Engineer: The target is a bacterial adenylyl-sulfate kinase: MSAQEGFALWLTGIPASGKSSITRELVKQLHARHVSVVVLESDEMRKILTPAPTYSDEERSQFYRALVLIGALIIRNGVNVIFDATANKRAYRDQARQTINKFVEAYVICPQDICIQRDPKGIYAQAALKIATNVPGSQAAYEPPVNPELTLDGQALPSLEAARIVDNLKQLLYI

The starting nanobody is: QVQLVESGGGLVQPGRSLRLSCAASGYTFSLRSMAWYRQAPGKQRELVASITKKSTPNYADSVKGRFTISRDNGKNTVYLQMNSLKPEDTAVYYCNVAGTDYWGQGTQVTVSS

Predicted structure:
């Protein structure tokens, strides 16, 4: 039984900014170093927690409170967590920072026009047609972190950006 | 705008003590981990000590038992108590918001007879 709590890394950025690609590379690099992590990805978690989503402010607030609680429980048991989630309001991410002792926020920067061109899940195209008015990033404003630990380039190679995260975690002595 | 201002450096004889202070502003100090780094001439900057927002400290092996990091959230200040100083501790000491590129300008500590 671990005597020491794990760390949390929050990857934030607008949809299609490259968060998931960086997360996949980061998991590979951490596993190569024998670092156990659990990824809490918001789209997958919504399938269970809010299967008929309204995307109202109240629903989002409840969802992120639940997500943070789940992450904190994992961390208190000595397992590290990656939050792969836009979480459009700063307050949602700040709740995790307030709750979790070893917390890193990484802001994945990608110009919106590039993200719209990428649009791998069709999120921006659907928002442009106003069919999906409750889609984050198309209707609800995204609030960037004010003082993130890291800023990452969503247009760079995901493996290089993941290596920057690994280096940051090493400098903090979280790994 | 994040500002970190270190103070308390100086010239001291081996075996003596110094206390460094870092006054912080421009962010929510109580929600951030803080660190002290040092850089000796011709060497890379190295971690000396860090302290979490819940006041859990961590130390480089070279300073364990001699240095104590602490924080006062009411004064937005982080401290480094440096006891039993050695010539090897001579460096510029920097305050840092842990994990970020926010650094102070540094304060010189010189340990010499």
């Amino acid at each position: 039984m671990s005597a020491q709590e794990g760390f949390a890394l929050w990857l934030t950025g607008i949809p299609a900014s490259g968060k998931s690609s960086i997360t996949r590379e980061l998991v590979k690099q951490l596993h190569a170093r024998h670092v156990s992590v659990v990824v809490l990805e918001s789209d997958e978690m919504r399938k269970i927690l809010t299967p008929a989503p309204t995307y109202s402010d109240e629903e989002r607030s409840q969802f992120y409170r639940a997500l943070v609680l789940i992450g904190a429980l994992i961390i208190r048991n000595g397992v590290n967590v990656i939050f792969d989630a836009t979480a459009n309001k700063r307050a949602y991410r700040d709740q995790a920072r307030q709750t979790i002792n070893k917390f890193v926020e990484a802001y994945v920067i990608c110009p919106q026009d590039i993200c719209i061109q990428r649009d791998p899940k069709g999120i921006y195209a659907q928002a442009a047609l106003k069919i999906a008015t409750n889609v984050p990033g198309s209707q609800a404003a995204y609030e960037p972190p004010v003082n993130p630990e890291l800023t990452l380039d969503g247009q760079a190679l995901p493996s290089l950006e993941a290596a920057r995260i690994v280096d940051n975690l090493k400098q903090l002595l979280y790994i | 705008q994040v500002q970190l201002v270190e103070s308390g450096g100086g010239l001291v004889q081996p075996g003596r003590s110094l206390r460094l202070s870092c006054a912080a502003s421009g962010y929510t100090f109580s929600l951030r981990s803080m660190a002290w780094y040092r850089q000796a001439p011709g060497k890379q900057r190295e971690l000396v000590a860090s302290i979490t927002k819940k006041s859990t400290p961590n130390y480089a092996d070279s300073v364990k038992g001699r240095f104590t990091i602490s924080r006062d959230n009411g004064k937005n200040t982080v401290y480094l108590q440096m006891n039993s100083l050695k010539p090897e501790d001579t460096a510029v000491y920097y305050c840092n918001v842990a994990g970020t590129d926010y650094w102070g300008q540094g304060t010189q500590v010189t340990v010499s007879s």

All structures and binding effects here come from computation, not measurement.

With residues numbered sequentially along each chain, what does G99Y in the binder's CDR3 do?

Analyst: It underperforms in silico by a wide margin. The backbone of binder Gly99 hydrogen-bonds to target Asn168, in a helix. With tyrosine there, the nanobody has no reliable placement, so there are no new contacts to explain the drop. The baseline keeps Gly99.

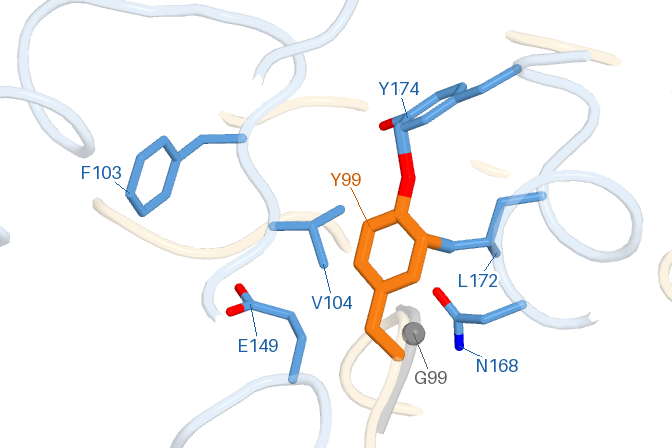
G99Y is shown near target Val104, Glu149, Asn168 and Leu172, with the old side chain gray, the new one orange and target residues blue. The close-ups each come from a single predicted structure, whose polar contacts are dashed; the text follows the consensus of the predictions, so the two can differ.

Engineer: What about Y27G in CDR1 together with T100R in CDR3?

Analyst: That pair is expected to hurt badly. Binder Tyr27 only grazes target Asn147, while binder Thr100 rests against target Glu149. Arginine might seem a natural partner for that glutamate, but no dependable complex emerges. Removing a ring could also loosen CDR1, so either change may be responsible.

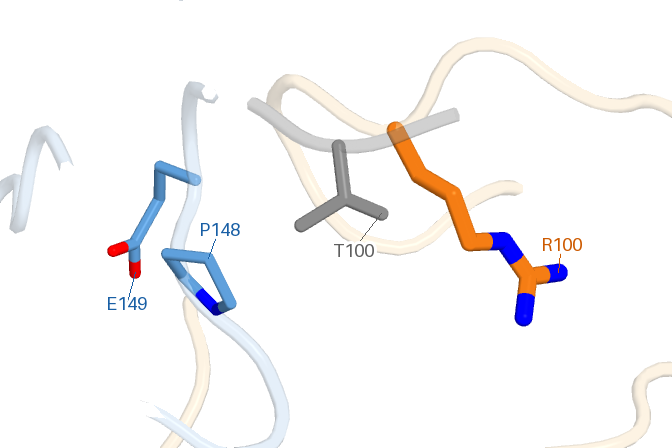
T100R is shown beside target Pro148 and Glu149.

Engineer: How does R32Y in CDR1 fare?

Analyst: The modelled interface improves. Binder Arg32 forms a salt bridge with target Glu149, but it also puts a positive charge next to target Arg97. Tyr32 keeps the hydrogen bond to the backbone of target Asn147 and lies against Arg97, Asn147 and Glu149. Binder Leu31 now reaches Arg97 too. Relief from charge repulsion probably outweighs the lost salt bridge, and this design becomes the baseline.

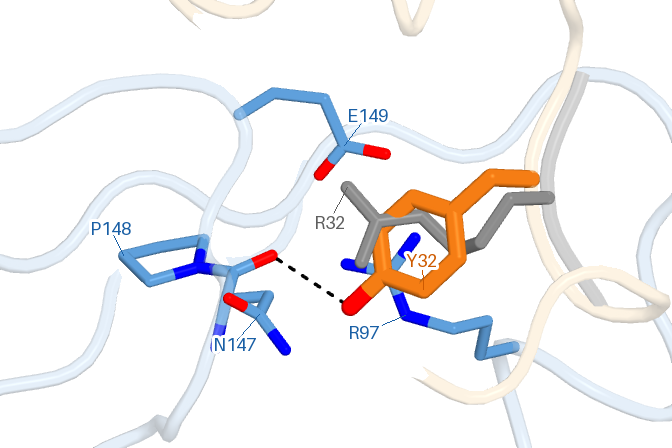
R32Y is shown among target Arg97, Asn147, Pro148 and Glu149.

Engineer: And L31I/Y32F, both in CDR1?

Analyst: The modelled interface deteriorates sharply. Binder Ile31 touches target Arg97 and Gln98 just as leucine does. Phe32 keeps the ring but lacks the hydroxyl, and both the hydrogen bond to target Asn147 and the contact with Glu149 disappear. Binder Lys53 trades its packing on target Asn101 for Arg97, and binder Asn58 leaves target Leu173. The missing hydroxyl is a plausible cause, though the isoleucine may contribute. Leu31 and Tyr32 stay.

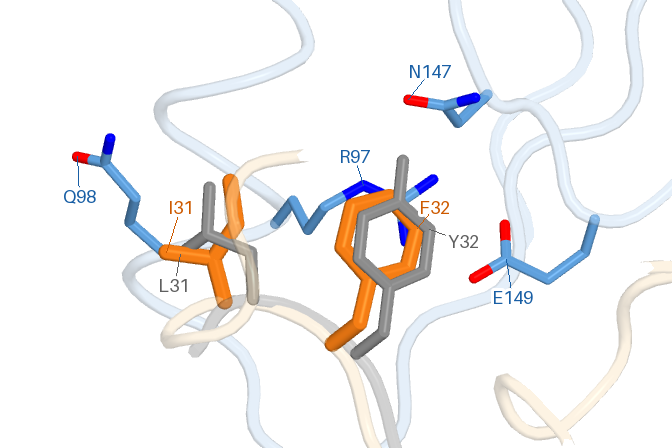
L31I/Y32F is shown with target Arg97, Gln98, Asn147 and Glu149.

Engineer: What happens with S33E in CDR1 and K54R in CDR2?

Analyst: Together they are expected to help. Binder Ser33 scarcely reaches target Tyr174, whereas the longer Glu33 hydrogen-bonds to it. Binder Lys54 meets target Asn101 through packing and a backbone hydrogen bond. Arg54 still leans on Asn101, and adds a salt bridge to target Glu5 and a hydrogen bond to the backbone of target Thr99.

These gains seem to outweigh the loss of binder Thr52's hydrogen bond to target Asn101 and binder Asn58's contact with target Leu173. Both changes enter the baseline, and their shares of the benefit can't be separated.

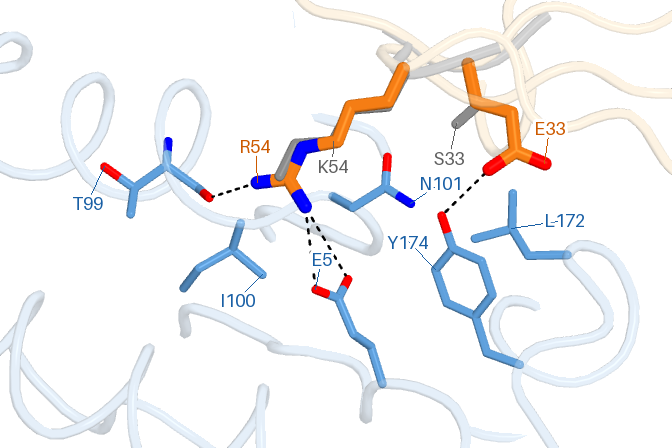
S33E/K54R is shown with target Glu5, Thr99, Asn101 and Tyr174.

Engineer: What comes of G99W/D101N in CDR3?

Analyst: This design outperforms the baseline in silico. Where binder Gly99 offers only a backbone hydrogen bond to target Asn168, Trp99 spreads across target Val104, Glu149, Leu150, Asn168, Leu169, Leu172 and Tyr174. That largely hydrophobic patch, where a strand and a helix come together, suits a broad indole ring. Binder Tyr32, Glu33 and Leu47 also gain packing against target Glu149, Tyr174 and Leu172, respectively.

Binder residue 101 has no lasting target contact as either aspartate or asparagine. The contacts therefore point to tryptophan, though removing the charge could matter indirectly. Both changes carry forward.

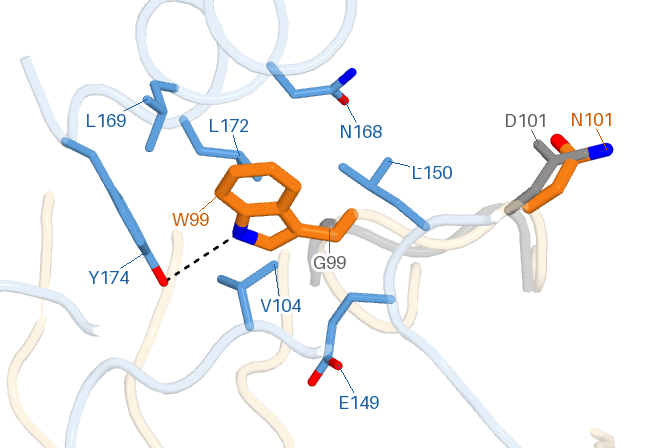
G99W/D101N is shown with target Val104, Leu150, Leu169, Leu172 and Tyr174.

Engineer: How about T56S in CDR2 with T100I in CDR3?

Analyst: It falls far behind in silico. Binder residue 56 only brushes target Asn101 either way. Ile100, however, loses the contact that binder Thr100 makes with target Glu149. Neighbouring binder Trp99 picks up target Pro148 but lets go of Val104 and Leu150, and binder Leu47 separates from target Leu172. A small polar residue at 100 may help keep the tryptophan seated, although T56S can't be excluded as a cause. Both threonines stay.

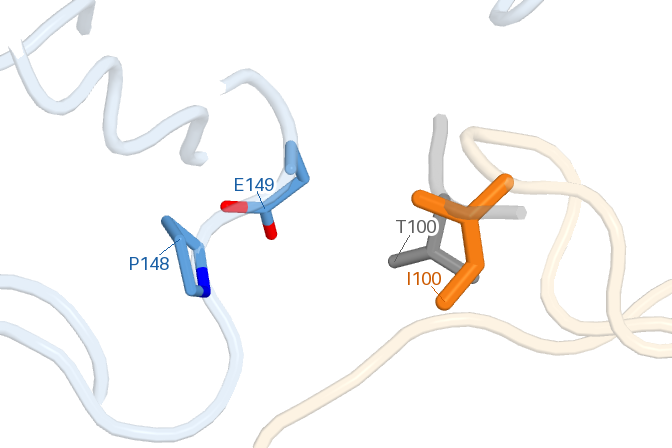
T100I is shown beside target Pro148 and Glu149.

Engineer: What does G26N in CDR1 do?

Analyst: It is expected to hurt considerably. Binder Gly26 has no persistent contact with the target, yet the asparagine design has no trustworthy binding position. Contacts don't explain this. Glycine may permit a backbone shape that the loop needs, and the baseline retains it.

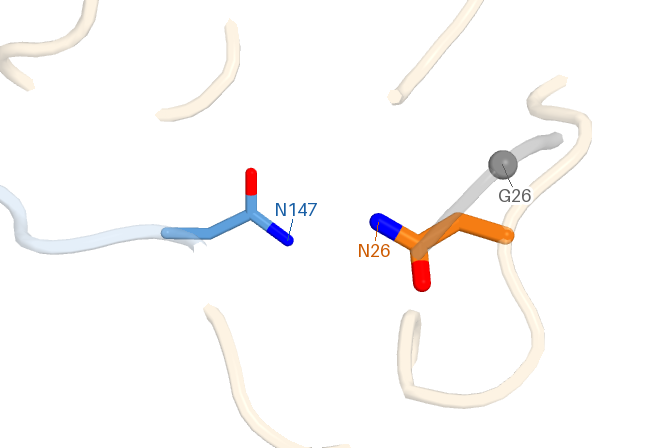
G26N, overlaid on the baseline's pose, is shown with target Asn147.

Engineer: And K53L in CDR2 combined with W99N in CDR3?

Analyst: The modelled interface deteriorates severely. Binder Lys53 hydrogen-bonds to the backbone of target Arg97 and Ile100, at the end of a helix, and lies along target Asn101. Leucine's side chain can't donate those bonds, and a small, polar asparagine can't cover the patch under binder Trp99. The complex is left uncertain, and either loss could account for that.

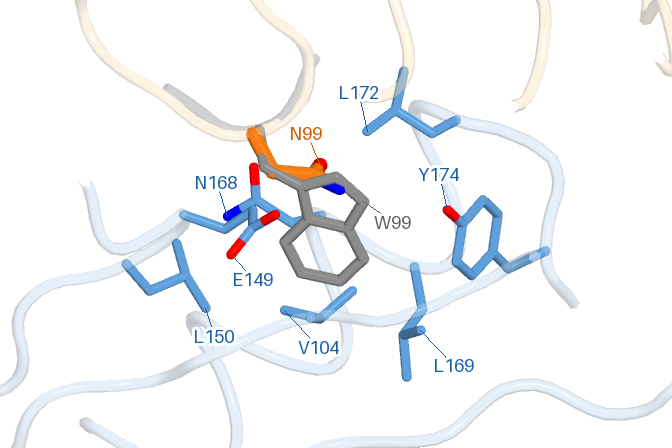
W99N, overlaid on the baseline's pose, is shown with target Val104, Leu150, Leu169 and Leu172.

Engineer: What is the prediction for Y27N in CDR1 with K53Y in CDR2?

Analyst: This pair underperforms heavily in silico. Binder Tyr27 has only its glancing contact with target Asn147 to lose, though it may support its own loop. At binder position 53, a rigid tyrosine probably can't reach the target's backbone carbonyls as a flexible lysine does. No convincing arrangement appears, and the two effects can't be told apart.

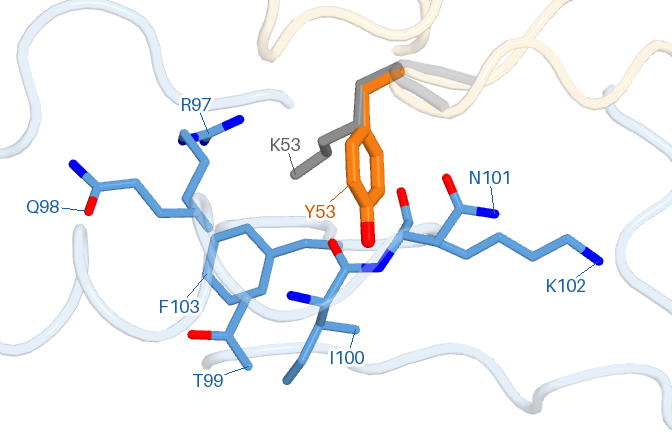
K53Y, overlaid on the baseline's pose, is shown with target Arg97, Ile100 and Asn101.

Engineer: How does L31V in CDR1 fare alongside W99Y in CDR3?

Analyst: The design is expected to hurt binding a great deal, and its position on the target is unresolved. Valine is shorter than binder Leu31, which touches target Arg97 and Gln98. Tyrosine is aromatic, but smaller than binder Trp99 and tipped with a hydroxyl. Valine may share the blame, but G99Y also does poorly, which suggests that this patch needs more than just an aromatic ring.

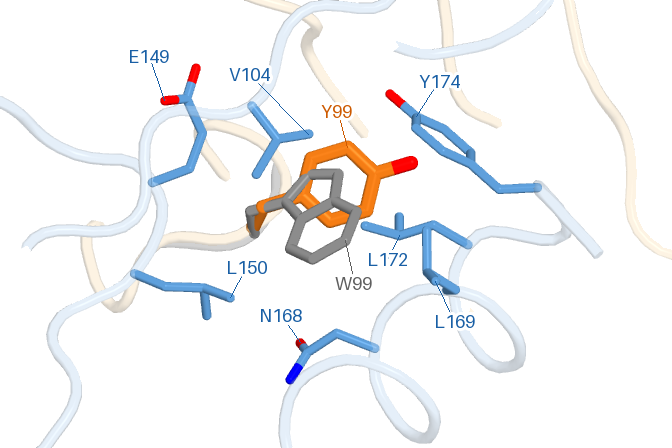
W99Y, overlaid on the baseline's pose, is shown with target Val104, Leu150, Leu172 and Tyr174.

Engineer: What about Y32R in CDR1 with K53L in CDR2?

Analyst: In silico it underperforms by a long way, with no credible placement. Restoring binder Arg32 would bring back the positive charge beside target Arg97, while Leu53 would give up the lysine's hydrogen bonds to the target backbone. The starting design holds a pose with Arg32, so I suspect the leucine more, but it isn't tested alone.

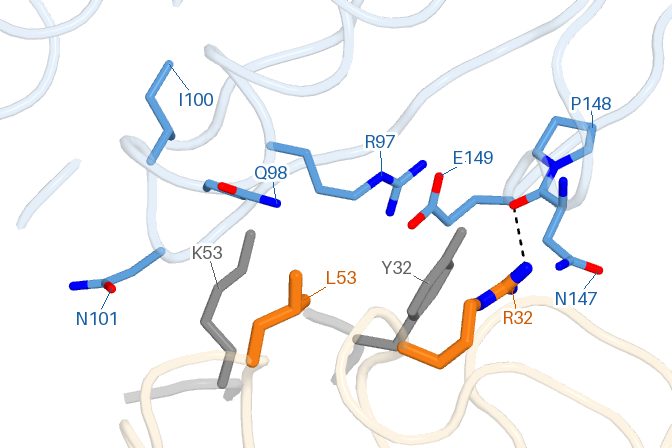
Y32R/K53L is shown with target Arg97, Ile100, Asn101, Asn147 and Glu149.

Engineer: What follows from Y102R in CDR3?

Analyst: The modelled interface deteriorates markedly. Binder Tyr102 hydrogen-bonds to target Asn147. Arg102 does too, and adds a bond to the backbone of target Val146, but the nanobody shifts. Binder Leu31 gains contact with target Asp94, and binder Tyr32 and Arg54 form new hydrogen bonds to target Arg97 and Asn101, respectively.

Meanwhile, Tyr32 loses its bond to the Asn147 backbone and its packing against target Glu149, and binder Glu33 loses its bond to target Tyr174. The new contacts apparently don't repay the disturbance, so Tyr102 stays.

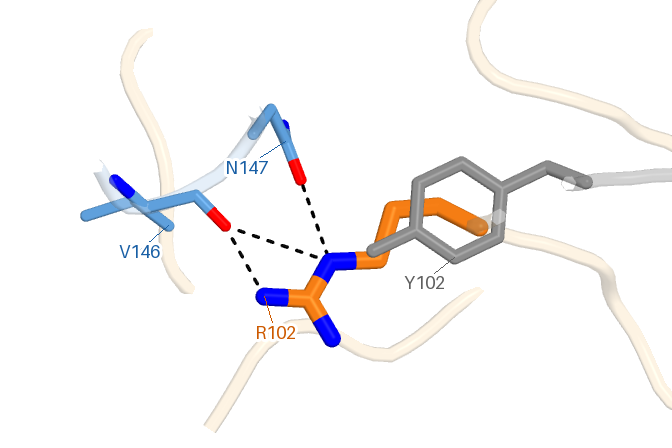
Y102R is shown beside target Val146 and Asn147.

Engineer: And W99E in CDR3 by itself?

Analyst: It is expected to hurt greatly, and the complex no longer takes a well-defined form. Replacing binder Trp99 with glutamate would put a negative charge among hydrophobic target side chains and close to target Glu149. Lost packing and charge repulsion probably both contribute. Since this is a single change, it shows how much the baseline's prediction depends on this position.

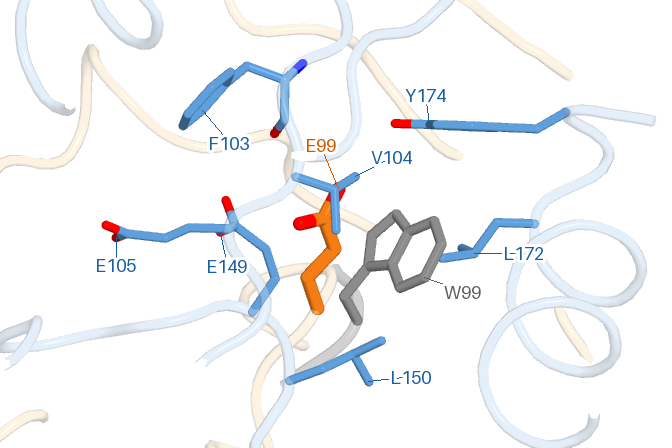
W99E, overlaid on the baseline's pose, is shown with target Val104, Glu149, Leu150 and Leu172.

Engineer: What does L31K in CDR1 do with K53L in CDR2?

Analyst: That combination strongly underperforms in silico and gives no dependable pose. Binder Lys31 would place a positive charge where leucine touches target Arg97 and Gln98. Leu53 again removes the donor for the backbone of target Arg97 and Ile100. Both are plausible liabilities, and neither is kept.

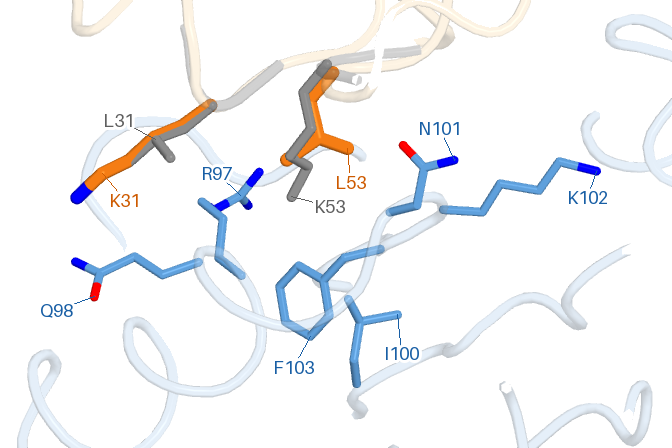
L31K/K53L, overlaid on the baseline's pose, is shown with target Arg97, Gln98, Ile100 and Asn101.

Engineer: How does R54L in CDR2 turn out?

Analyst: The modelled interface deteriorates drastically. Binder Arg54 hydrogen-bonds to the backbone of target Thr99, and meets target Asn101 through its own backbone and through packing. With leucine, the nanobody's placement becomes unreliable. Lysine and arginine both support a pose, so this loop of the target seems to prefer a long, positively charged partner.

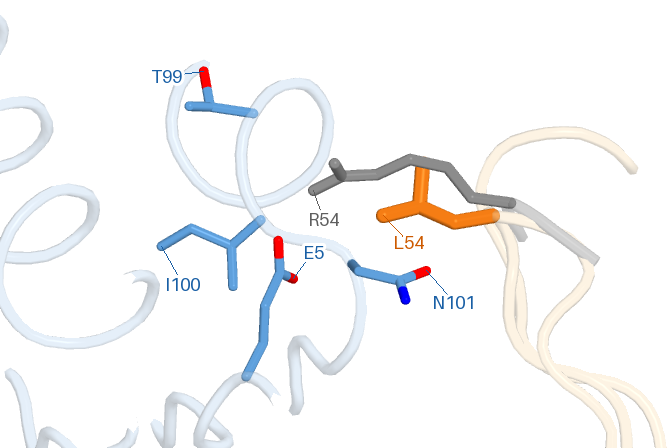
R54L, overlaid on the baseline's pose, is shown with target Glu5, Thr99, Ile100 and Asn101.

Engineer: Which design comes out best overall?

Analyst: The one carrying R32Y/S33E/K54R/G99W/D101N. It far outperforms the start in silico, and its interface is predicted with confidence. Its sequence is: QVQLVESGGGLVQPGRSLRLSCAASGYTFSLYEMAWYRQAPGKQRELVASITKRSTPNYADSVKGRFTISRDNGKNTVYLQMNSLKPEDTAVYYCNVAWTNYWGQGTQVTVSS

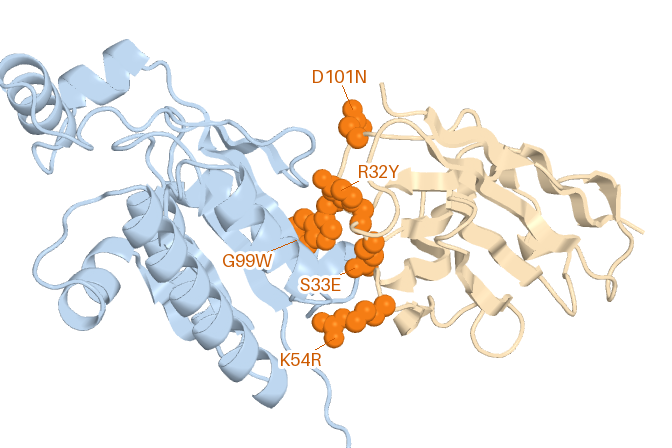
The whole final complex is shown with the target pale blue, the binder pale orange and the side chains that differ from the start as orange spheres.

Engineer: What does this target want from a binder?

Analyst: The predictions favor a large hydrophobic ring at binder position 99, with tryptophan covering the patch around target Val104, Leu150, Leu169 and Leu172. Binder Ala98 and framework Leu47 extend that contact along target Leu172, and framework Tyr37 hydrogen-bonds to target Gln171.

Around this centre, they favor well-placed hydrogen-bonding groups. Binder Tyr32 and Tyr102 engage target Asn147, and binder Glu33 reaches target Tyr174. The long, positive side chains of binder Lys53 and Arg54 bond to the target backbone at Arg97, Thr99 and Ile100. Arg54's salt bridge to target Glu5 doesn't persist in the final model, so it is a less certain feature.

They also favor keeping binder Gly26, Tyr27, Leu31 and Thr100, although the evidence for all but Gly26 comes from paired changes. They argue against positive charge facing target Arg97, smaller or charged replacements for binder Trp99, leucine at binder positions 53 or 54, and extra hydrogen bonds that come at the cost of shifting the whole nanobody.